# Recognizing the strand edge of a bacterial cytoskeletal protein

An exposed β-strand poses a double chemical problem. Its backbone amides and carbonyls need hydrogen-bond partners in the proper register, while the nonpolar side chains beside it need a complementary surface to shield them from water. Here the strand belongs to a bacterial polymer-forming cytoskeletal protein, and its intended partner is a 77-residue minibinder. All structures and effects on binding described here are computational predictions, not laboratory measurements.

Target sequence: MLMRKDKLKADDIVGMLGNGTTFEGVLKFTGTVRIDGVFTGEVDADGVVIIGDTAKVNAQIHADTIIIHGEMHGEVHADKSLQLKAGGKLFGNVKTSSLVIENGVIFDGHCQMVREERRPLSAVEPLPQVSGNS

Starting binder: SERRRRLREAGYRVPVIELEVRDPPAMREAARRILREMRAQQLEREDGVPTITERPVPGGRTVFRLELVAPRRPAAQ

Predicted structure:
């Protein structure tokens, strides 16, 4: 029986693009993927993207959580959290509701923090999507 | 995730990773290598049969998928 571990359990990680790999294209996944090689294109994840310390990525990335140890160019949209780890380099724009930056990070770009609205409580009138499907 | 869990409990195939490449031979070979390595890791980490498919699509592109098939209920064979 496996003991419960941190957020990066073995059964949560679905793959890794290894160092020495060069890939250009669209990557979509659920779960956690680590990129250690050269990636260009788009990433759309329901889960976590980890940019390893040997990685060079030029992409638009949208995920729940994005963790950057390596070099990243382009736009980053992390719905839950963006974490820039020591040694990480990010060149480009960021949109996230939570940003964690460690010492030794190079960030050159614009960061748009999305703040929670003031208690949008149940007061929000749902929207009128009167199904315009007719 | 919960969505993946619910689909597995219902017997559906759940795509884990999808790669779409424009179709130079080197990128197709890179995609195959990436998914084969990931498939090997999945066999060691999860119950289930990871399956790789590749499907050419118009415009010189190819879609590669790695799916995890949850254990299905025994069929009456």
């Amino acid at each position: 029986m496996l003991m419960r571990k941190d957020k990066l359990k073995a059964d949560d990680i679905v793959g890794m693009l290894g160092n020495g790999t060069t890939f250009e294209g669209v990557l979509k996944f659920t779960g956690t993927v680590r990129i250690d090689g050269v990636f260009t294109g788009e990433v759309d994840a329901d889960g976590v993207v980890i940019i390893g310390d040997t990685a060079k990525v030029n992409a638009q990335i949208h995920a729940d959580t994005i963790i950057i140890h390596g070099e990243m160019h382009g736009e980053v949209h992390a719905d839950k959290s963006l974490q820039l780890k020591a040694g990480g380099k990010l060149f480009g724009n960021v949109k996230t509701s939570s940003l964690v930056i460690e010492n030794g990070v190079i960030f050159d770009g614009h960061c748009q923090m999305v703040r929670e609205e003031r208690r949008p409580l149940s007061a929000v009138e749902p929207l009128p999507q009167v199904s315009g499907n007719s | 995730s919960e969505r993946r869990r619910r689909l597995r409990e219902a017997g559906y195939r759940v795509p884990v990773i999808e790669l779409e490449v424009r179709d130079p031979p080197a990128m197709r070979e890179a995609a195959r290598r990436i998914l084969r390595e990931m498939r090997a890791q999945q066999l060691e980490r999860e119950d289930g049969v990871p399956t790789i498919t590749e499907r050419p699509v118009p415009g010189g592109r190819t879609v590669f998928r790695l799916e995890l098939v949850a254990p299905r209920r025994p069929a009456a064979q």

In the starting model, Val16, Glu18 and Glu20 of the binder's first strand pair through their backbones with target Thr30, Lys28 and Val26. Binder Ile17, Leu19 and Val21 meet a hydrophobic patch that includes target Phe23, Leu27 and Phe29, and the binder's second helix lies alongside. Each mutant is made from, and compared with, the best design so far, called the incumbent.

## E46Y

The loop mutation E46Y is predicted to strengthen binding, and this mutant becomes the incumbent. The glutamate has no stable partner, whereas the tyrosine rests against target Leu8 and Asp12. A ring plausibly suits this spot because it can cover leucine without bringing a negative charge near aspartate. The binder also shifts, setting its Pro15 against target Val14 and adding a hydrogen bond from its Val16 backbone to target Thr30.

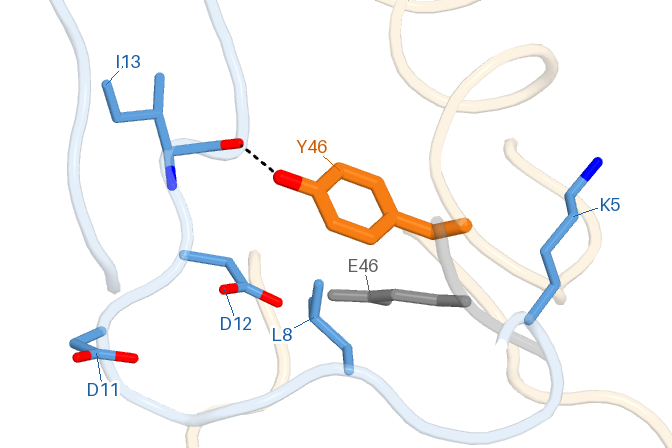
E46Y, with the old side chain gray, the new one orange, and target Lys5, Leu8, Asp11, Asp12 and Ile13 blue. Only one of the repeated predictions is pictured each time, with dashes for its possible hydrogen bonds; some don't hold up in repeat predictions, and the text doesn't count them.

## V16E and D47N

Together, V16E and D47N make little predicted difference, and neither is kept. Strand position 16 retains its hydrogen bonds to target Thr30, which use the binder's backbone. Loop position 47 trades packing against target Lys5 for a backbone pairing with target Asp6, with no evident net gain.

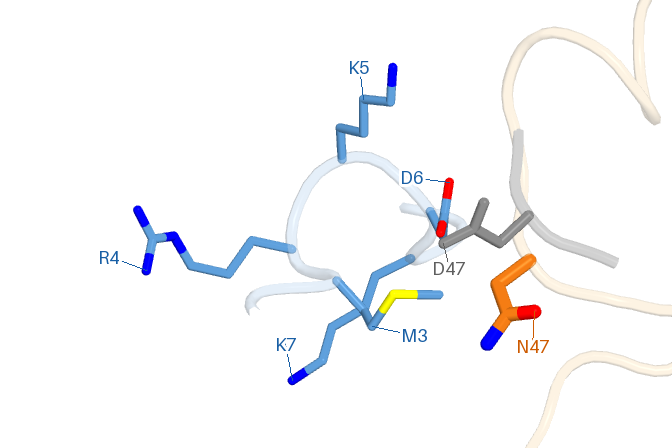
D47N beside target residues Met3 through Lys7.

## E20R

With E20R, the modelled interface deteriorates sharply, so the incumbent stands. Binder Glu20 pairs with the backbone of target Val26, but the arginine mutant cannot be placed reliably on the target. Arginine could offer the same backbone groups, which suggests a side-chain effect, perhaps repulsion from nearby target Lys28.

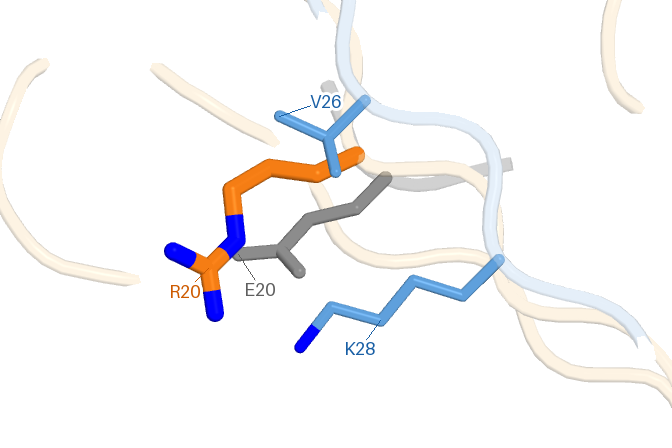
E20R with target Val26 and Lys28.

## M27Y

M27Y, in the second helix, scores far below the incumbent and is dropped. The methionine lies against target Phe23 and Glu24, while the tyrosine mutant yields no dependable complex. A flexible thioether chain may fit a space that a rigid phenol ring cannot.

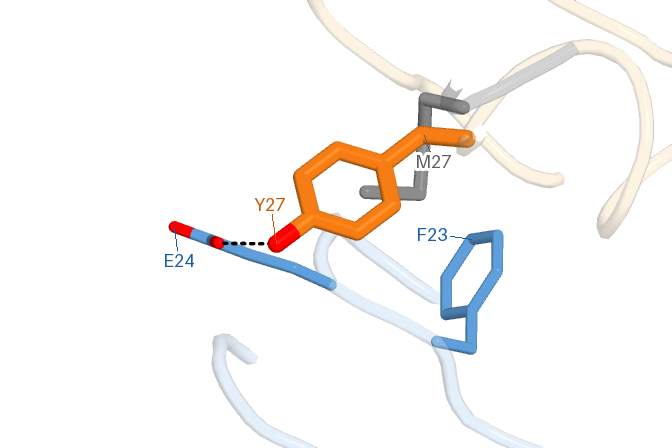
M27Y next to target Phe23 and Glu24.

## V14S and I17W

Combining V14S with I17W is expected to hurt greatly, and the pair is discarded. In the incumbent, the backbone of binder loop residue Val14 bonds to target Thr30, and binder Ile17 nestles against target Val14 and Phe29. The mutant's placement is uncertain. Crowding by the large indole is a reasonable guess, although the serine may also contribute.

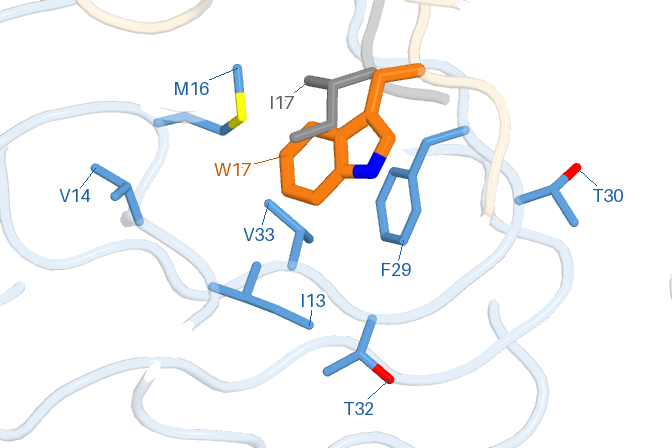
I17W among target residues including Val14, Met16, Phe29 and Val33.

## V21H

V21H is predicted to weaken binding severely, so valine stays. This strand residue touches target Phe23, and with histidine no credible binding arrangement emerges. The larger, polar imidazole is probably a poor substitute for a compact hydrocarbon against that ring.

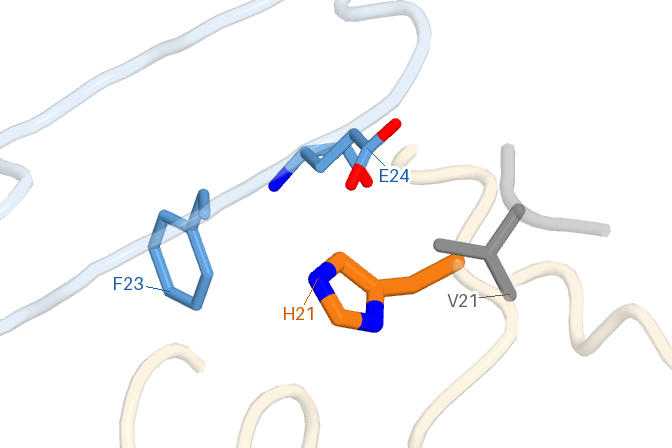
V21H alongside target Phe23 and Glu24.

## I17L

The I17L mutant scores far below the incumbent and is set aside. Isoleucine's fit against target Val14 and Phe29 gives way to a complex too uncertain to interpret. Leucine is the same size and similarly hydrophobic, so shape is the likely issue. Isoleucine branches at the β-carbon, a strand-favoring feature that both leucine and the earlier tryptophan lack.

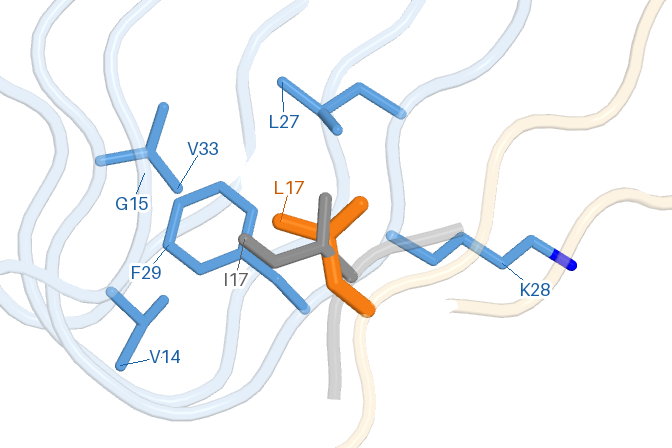
I17L with target Val14, Leu27, Phe29, Val33 and their neighbors.

## A30T and Q41F

With A30T and Q41F, both in the second helix, the modelled interface improves greatly, and both enter the incumbent. Binder Gln41 touches target Met16 and hydrogen-bonds to its backbone; phenylalanine gives up that bond but spreads across target Ile13, Val14 and Met16. Binder Ala30 only grazes target Thr22, and threonine extends this light contact to target Thr21 and Phe23. Binder Glu20 also gains packing against target Val26. Burial of nonpolar surface by the ring is an attractive explanation, but neither mutation is tested alone.

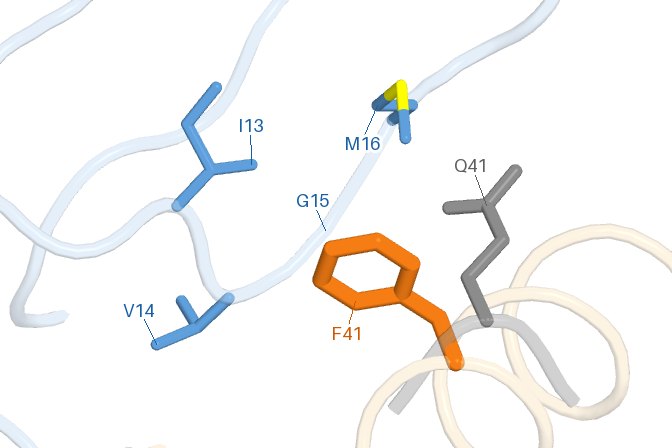
Q41F with target Ile13, Val14, Gly15 and Met16.

## Y46F

Y46F scores about level with the incumbent, which keeps its tyrosine. Phenylalanine loses the hydrogen bond to the backbone of target Ile13, but still contacts target Leu8 and Asp12 and now reaches Val14. Elsewhere, binder Arg33 gains a hydrogen bond to target Thr21. The ring appears to matter more than its hydroxyl.

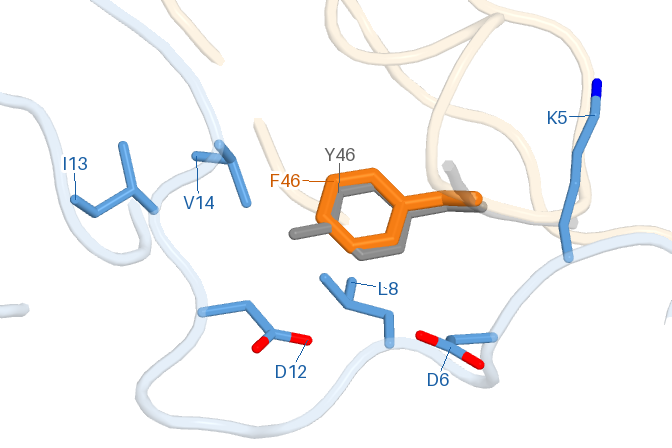
Y46F amid target residues including Leu8, Asp12, Ile13 and Val14.

## R4L

R4L, in the first helix, is expected to help and is carried forward. The arginine merely brushes target Thr30, and the leucine has no persistent target contact. A hydrogen bond appears between binder Arg33 and target Thr21, but it also appears with Y46F without benefit. The contacts do not explain this gain.

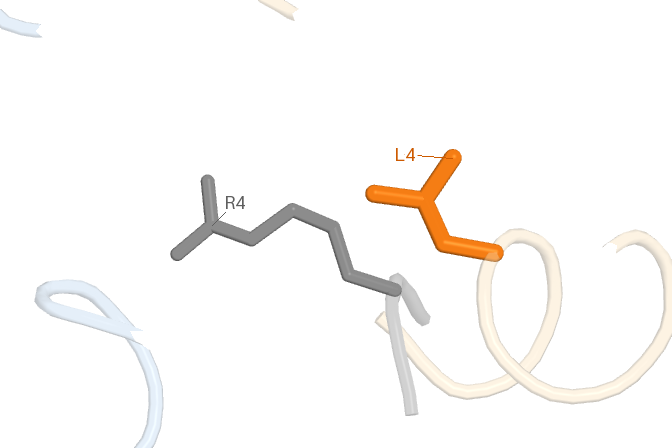
R4L, with the old binder overlaid on the new pose and no target residue close enough to draw.

## R13F

Predicted binding is essentially unchanged by R13F, and the mutation is not adopted. Loop residue Arg13 of the binder lies along target Leu8, Lys9 and Ala10 and bonds to the Leu8 backbone. Phenylalanine meets target Val14 instead. The binder shifts, losing further contacts with target Lys5, Asp6 and Leu8, so new nonpolar packing may simply offset the losses.

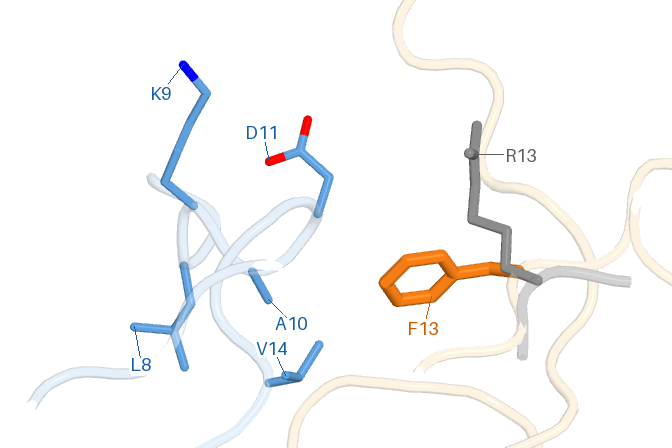
R13F with target Leu8, Lys9, Ala10, Asp11 and Val14.

## F64H

F64H is expected neither to help nor to hurt, leaving the incumbent in place. Neither ring at this third-strand position makes lasting contact with the target, consistent with a site outside the interface.

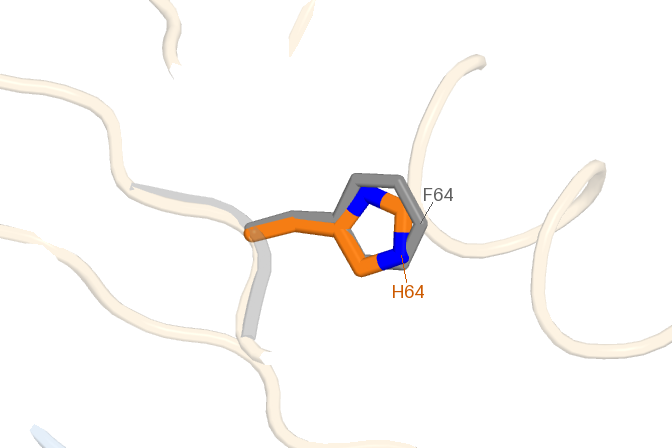
F64H, with no target residue near enough to show.

## A40R

The modelled interface holds steady under A40R, and alanine is retained. Although this helical position adjoins binder Phe41, neither alanine nor arginine engages the target consistently. Successive helix residues turn by about 100 degrees, so neighbors can face quite different surroundings.

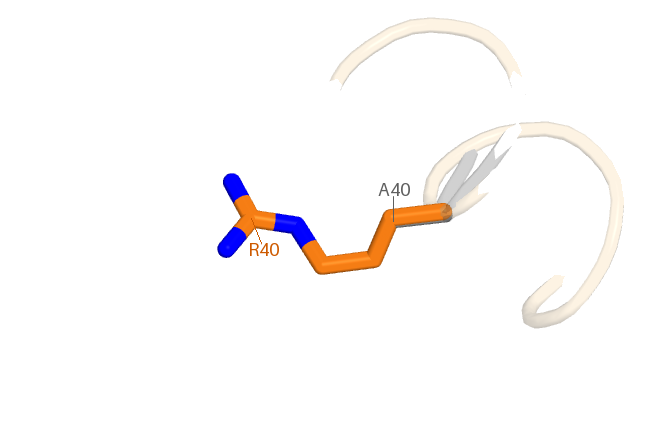
A40R, with no target residue within drawing range.

## A26E and P56R

The mutant carrying A26E and P56R scores on a par with the incumbent and is not taken further. These positions, in the second helix and second strand respectively, lack stable target contacts before and after. Binder Pro74 picks up a contact with target Lys7, to no apparent advantage.

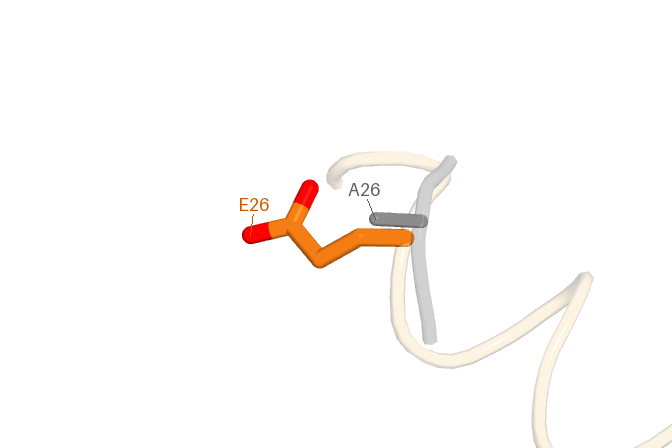
A26E, with no target residue close enough to appear.

## V16I and Y46R

V16I together with Y46R is predicted to weaken binding greatly, and the incumbent remains. Binder Ile16 preserves the backbone pairing with target Thr30 but loses the additional hydrogen bond to it. Binder Arg46 keeps none of the tyrosine's contacts with target Leu8, Asp12 and Ile13. The binder moves, and its Arg13 loses contacts along the same target loop. Removal of the ring is the likelier cause, given that tyrosine and phenylalanine both serve at 46, but the mutations are not separated.

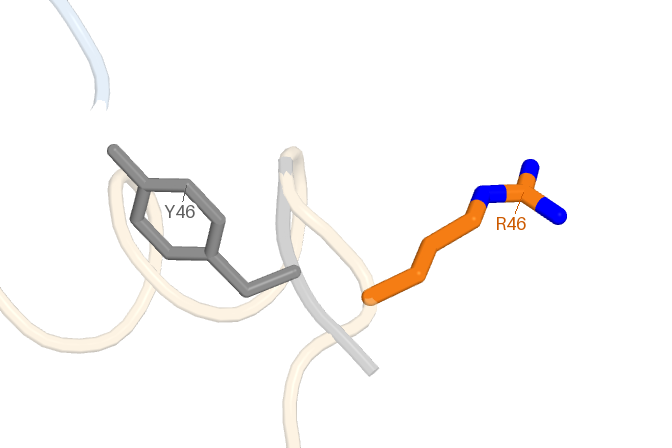
Y46R, with the old binder superimposed on the new pose and no target residue near enough to draw.

## E18Q

E18Q has no appreciable predicted effect, so glutamate stays. Either residue pairs with the backbone of target Lys28. The negative charge at this strand position therefore seems dispensable, even opposite a lysine.

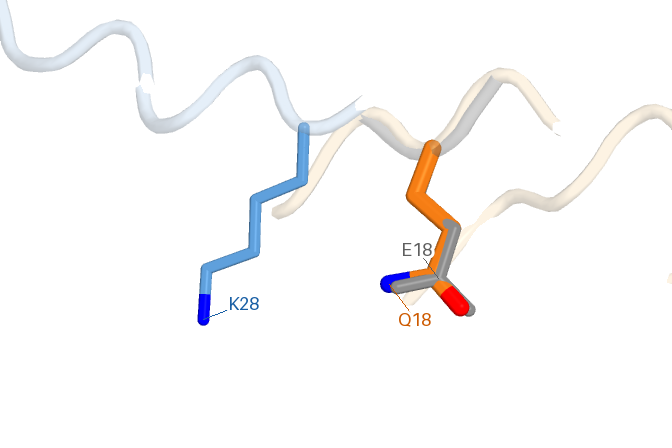
E18Q and target Lys28.

## P15E

With P15E, the modelled interface is about as good as before, and proline is kept. The glutamate in this binder loop still touches target Val14, gives up target Leu8, and hydrogen-bonds to target Thr30 and the Gly31 backbone. Binder Tyr46 also reaches target Val14, while binder Arg13 releases target Leu8 and Lys9. These gains and losses may cancel.

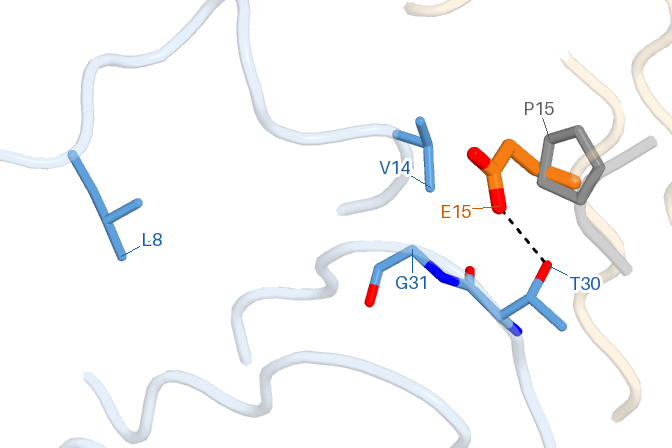
P15E with target Leu8, Val14, Thr30 and Gly31.

## P24V and A26E

P24V combined with A26E scores above the incumbent and replaces it. Neither loop position 24 nor helix position 26 holds a target contact, before or after. Binder Met27 loses its packing against target Phe23, and binder Arg33 its bond to target Thr21, so the contacts leave the improvement unexplained. The neutral result for A26E with P56R hints at a role for the valine, without isolating it.

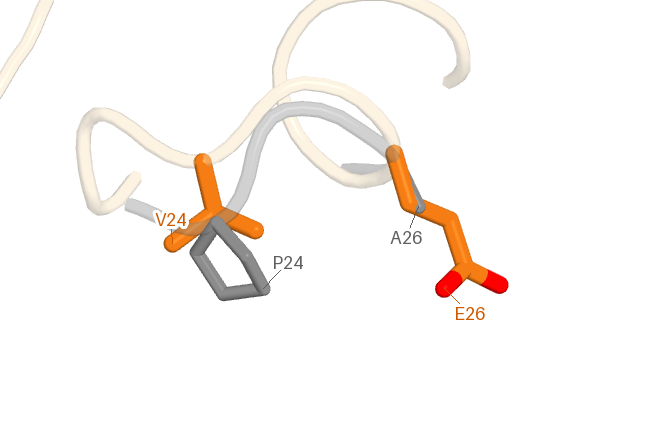
P24V and A26E, with no target residue close enough to include.

## The resulting design

The best design overall carries R4L, P24V, A26E, A30T, Q41F and E46Y. It scores far above the starting binder, and its interface is predicted with confidence.

Final sequence: SERLRRLREAGYRVPVIELEVRDVPEMRETARRILREMRAFQLERYDGVPTITERPVPGGRTVFRLELVAPRRPAAQ

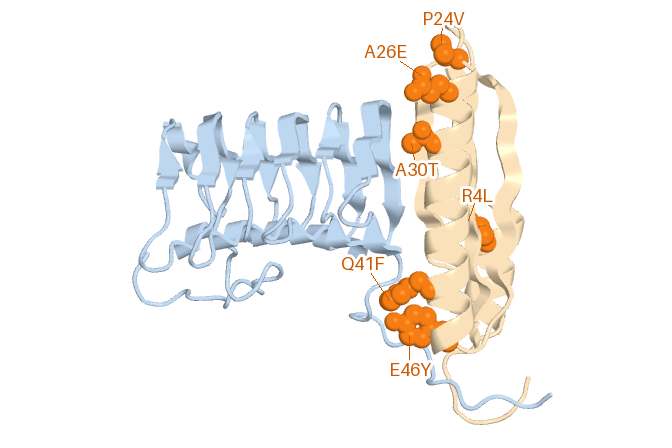
The whole final complex, with the target pale blue, the binder pale orange, and side chains that differ from the start as orange spheres.

## What this target wants from a binder

The predictions favor a binder strand whose positions 16, 18 and 20 pair with the backbones of target Thr30, Lys28 and Val26. Aliphatic side chains alternate with them: binder Ile17 against target Val14, Phe29 and Val33, Leu19 against target Phe23 and Leu27, and Val21 against target Phe23. On the helix, binder Ile34 and Met38 extend this nonpolar cover around target Leu17.

The models also favor aromatic rings toward the target's N-terminal loop. Tyrosine or phenylalanine at binder position 46 covers target Leu8 and Asp12. Binder Phe41, tested only together with Thr30, covers target Ile13, Val14 and Met16. Binder positions 13, 15 and 18 allow some variation, while Leu4 and the Val24–Glu26 pair are favored for reasons the contacts do not reveal.

The predictions argue against reshaping binder Ile17, even to leucine, and against arginine at 20, histidine at 21, tyrosine at 27 and probably arginine at 46. They favor keeping the closely fitted aliphatic side chains along the paired strand and placing aromatic bulk beside the target's loop.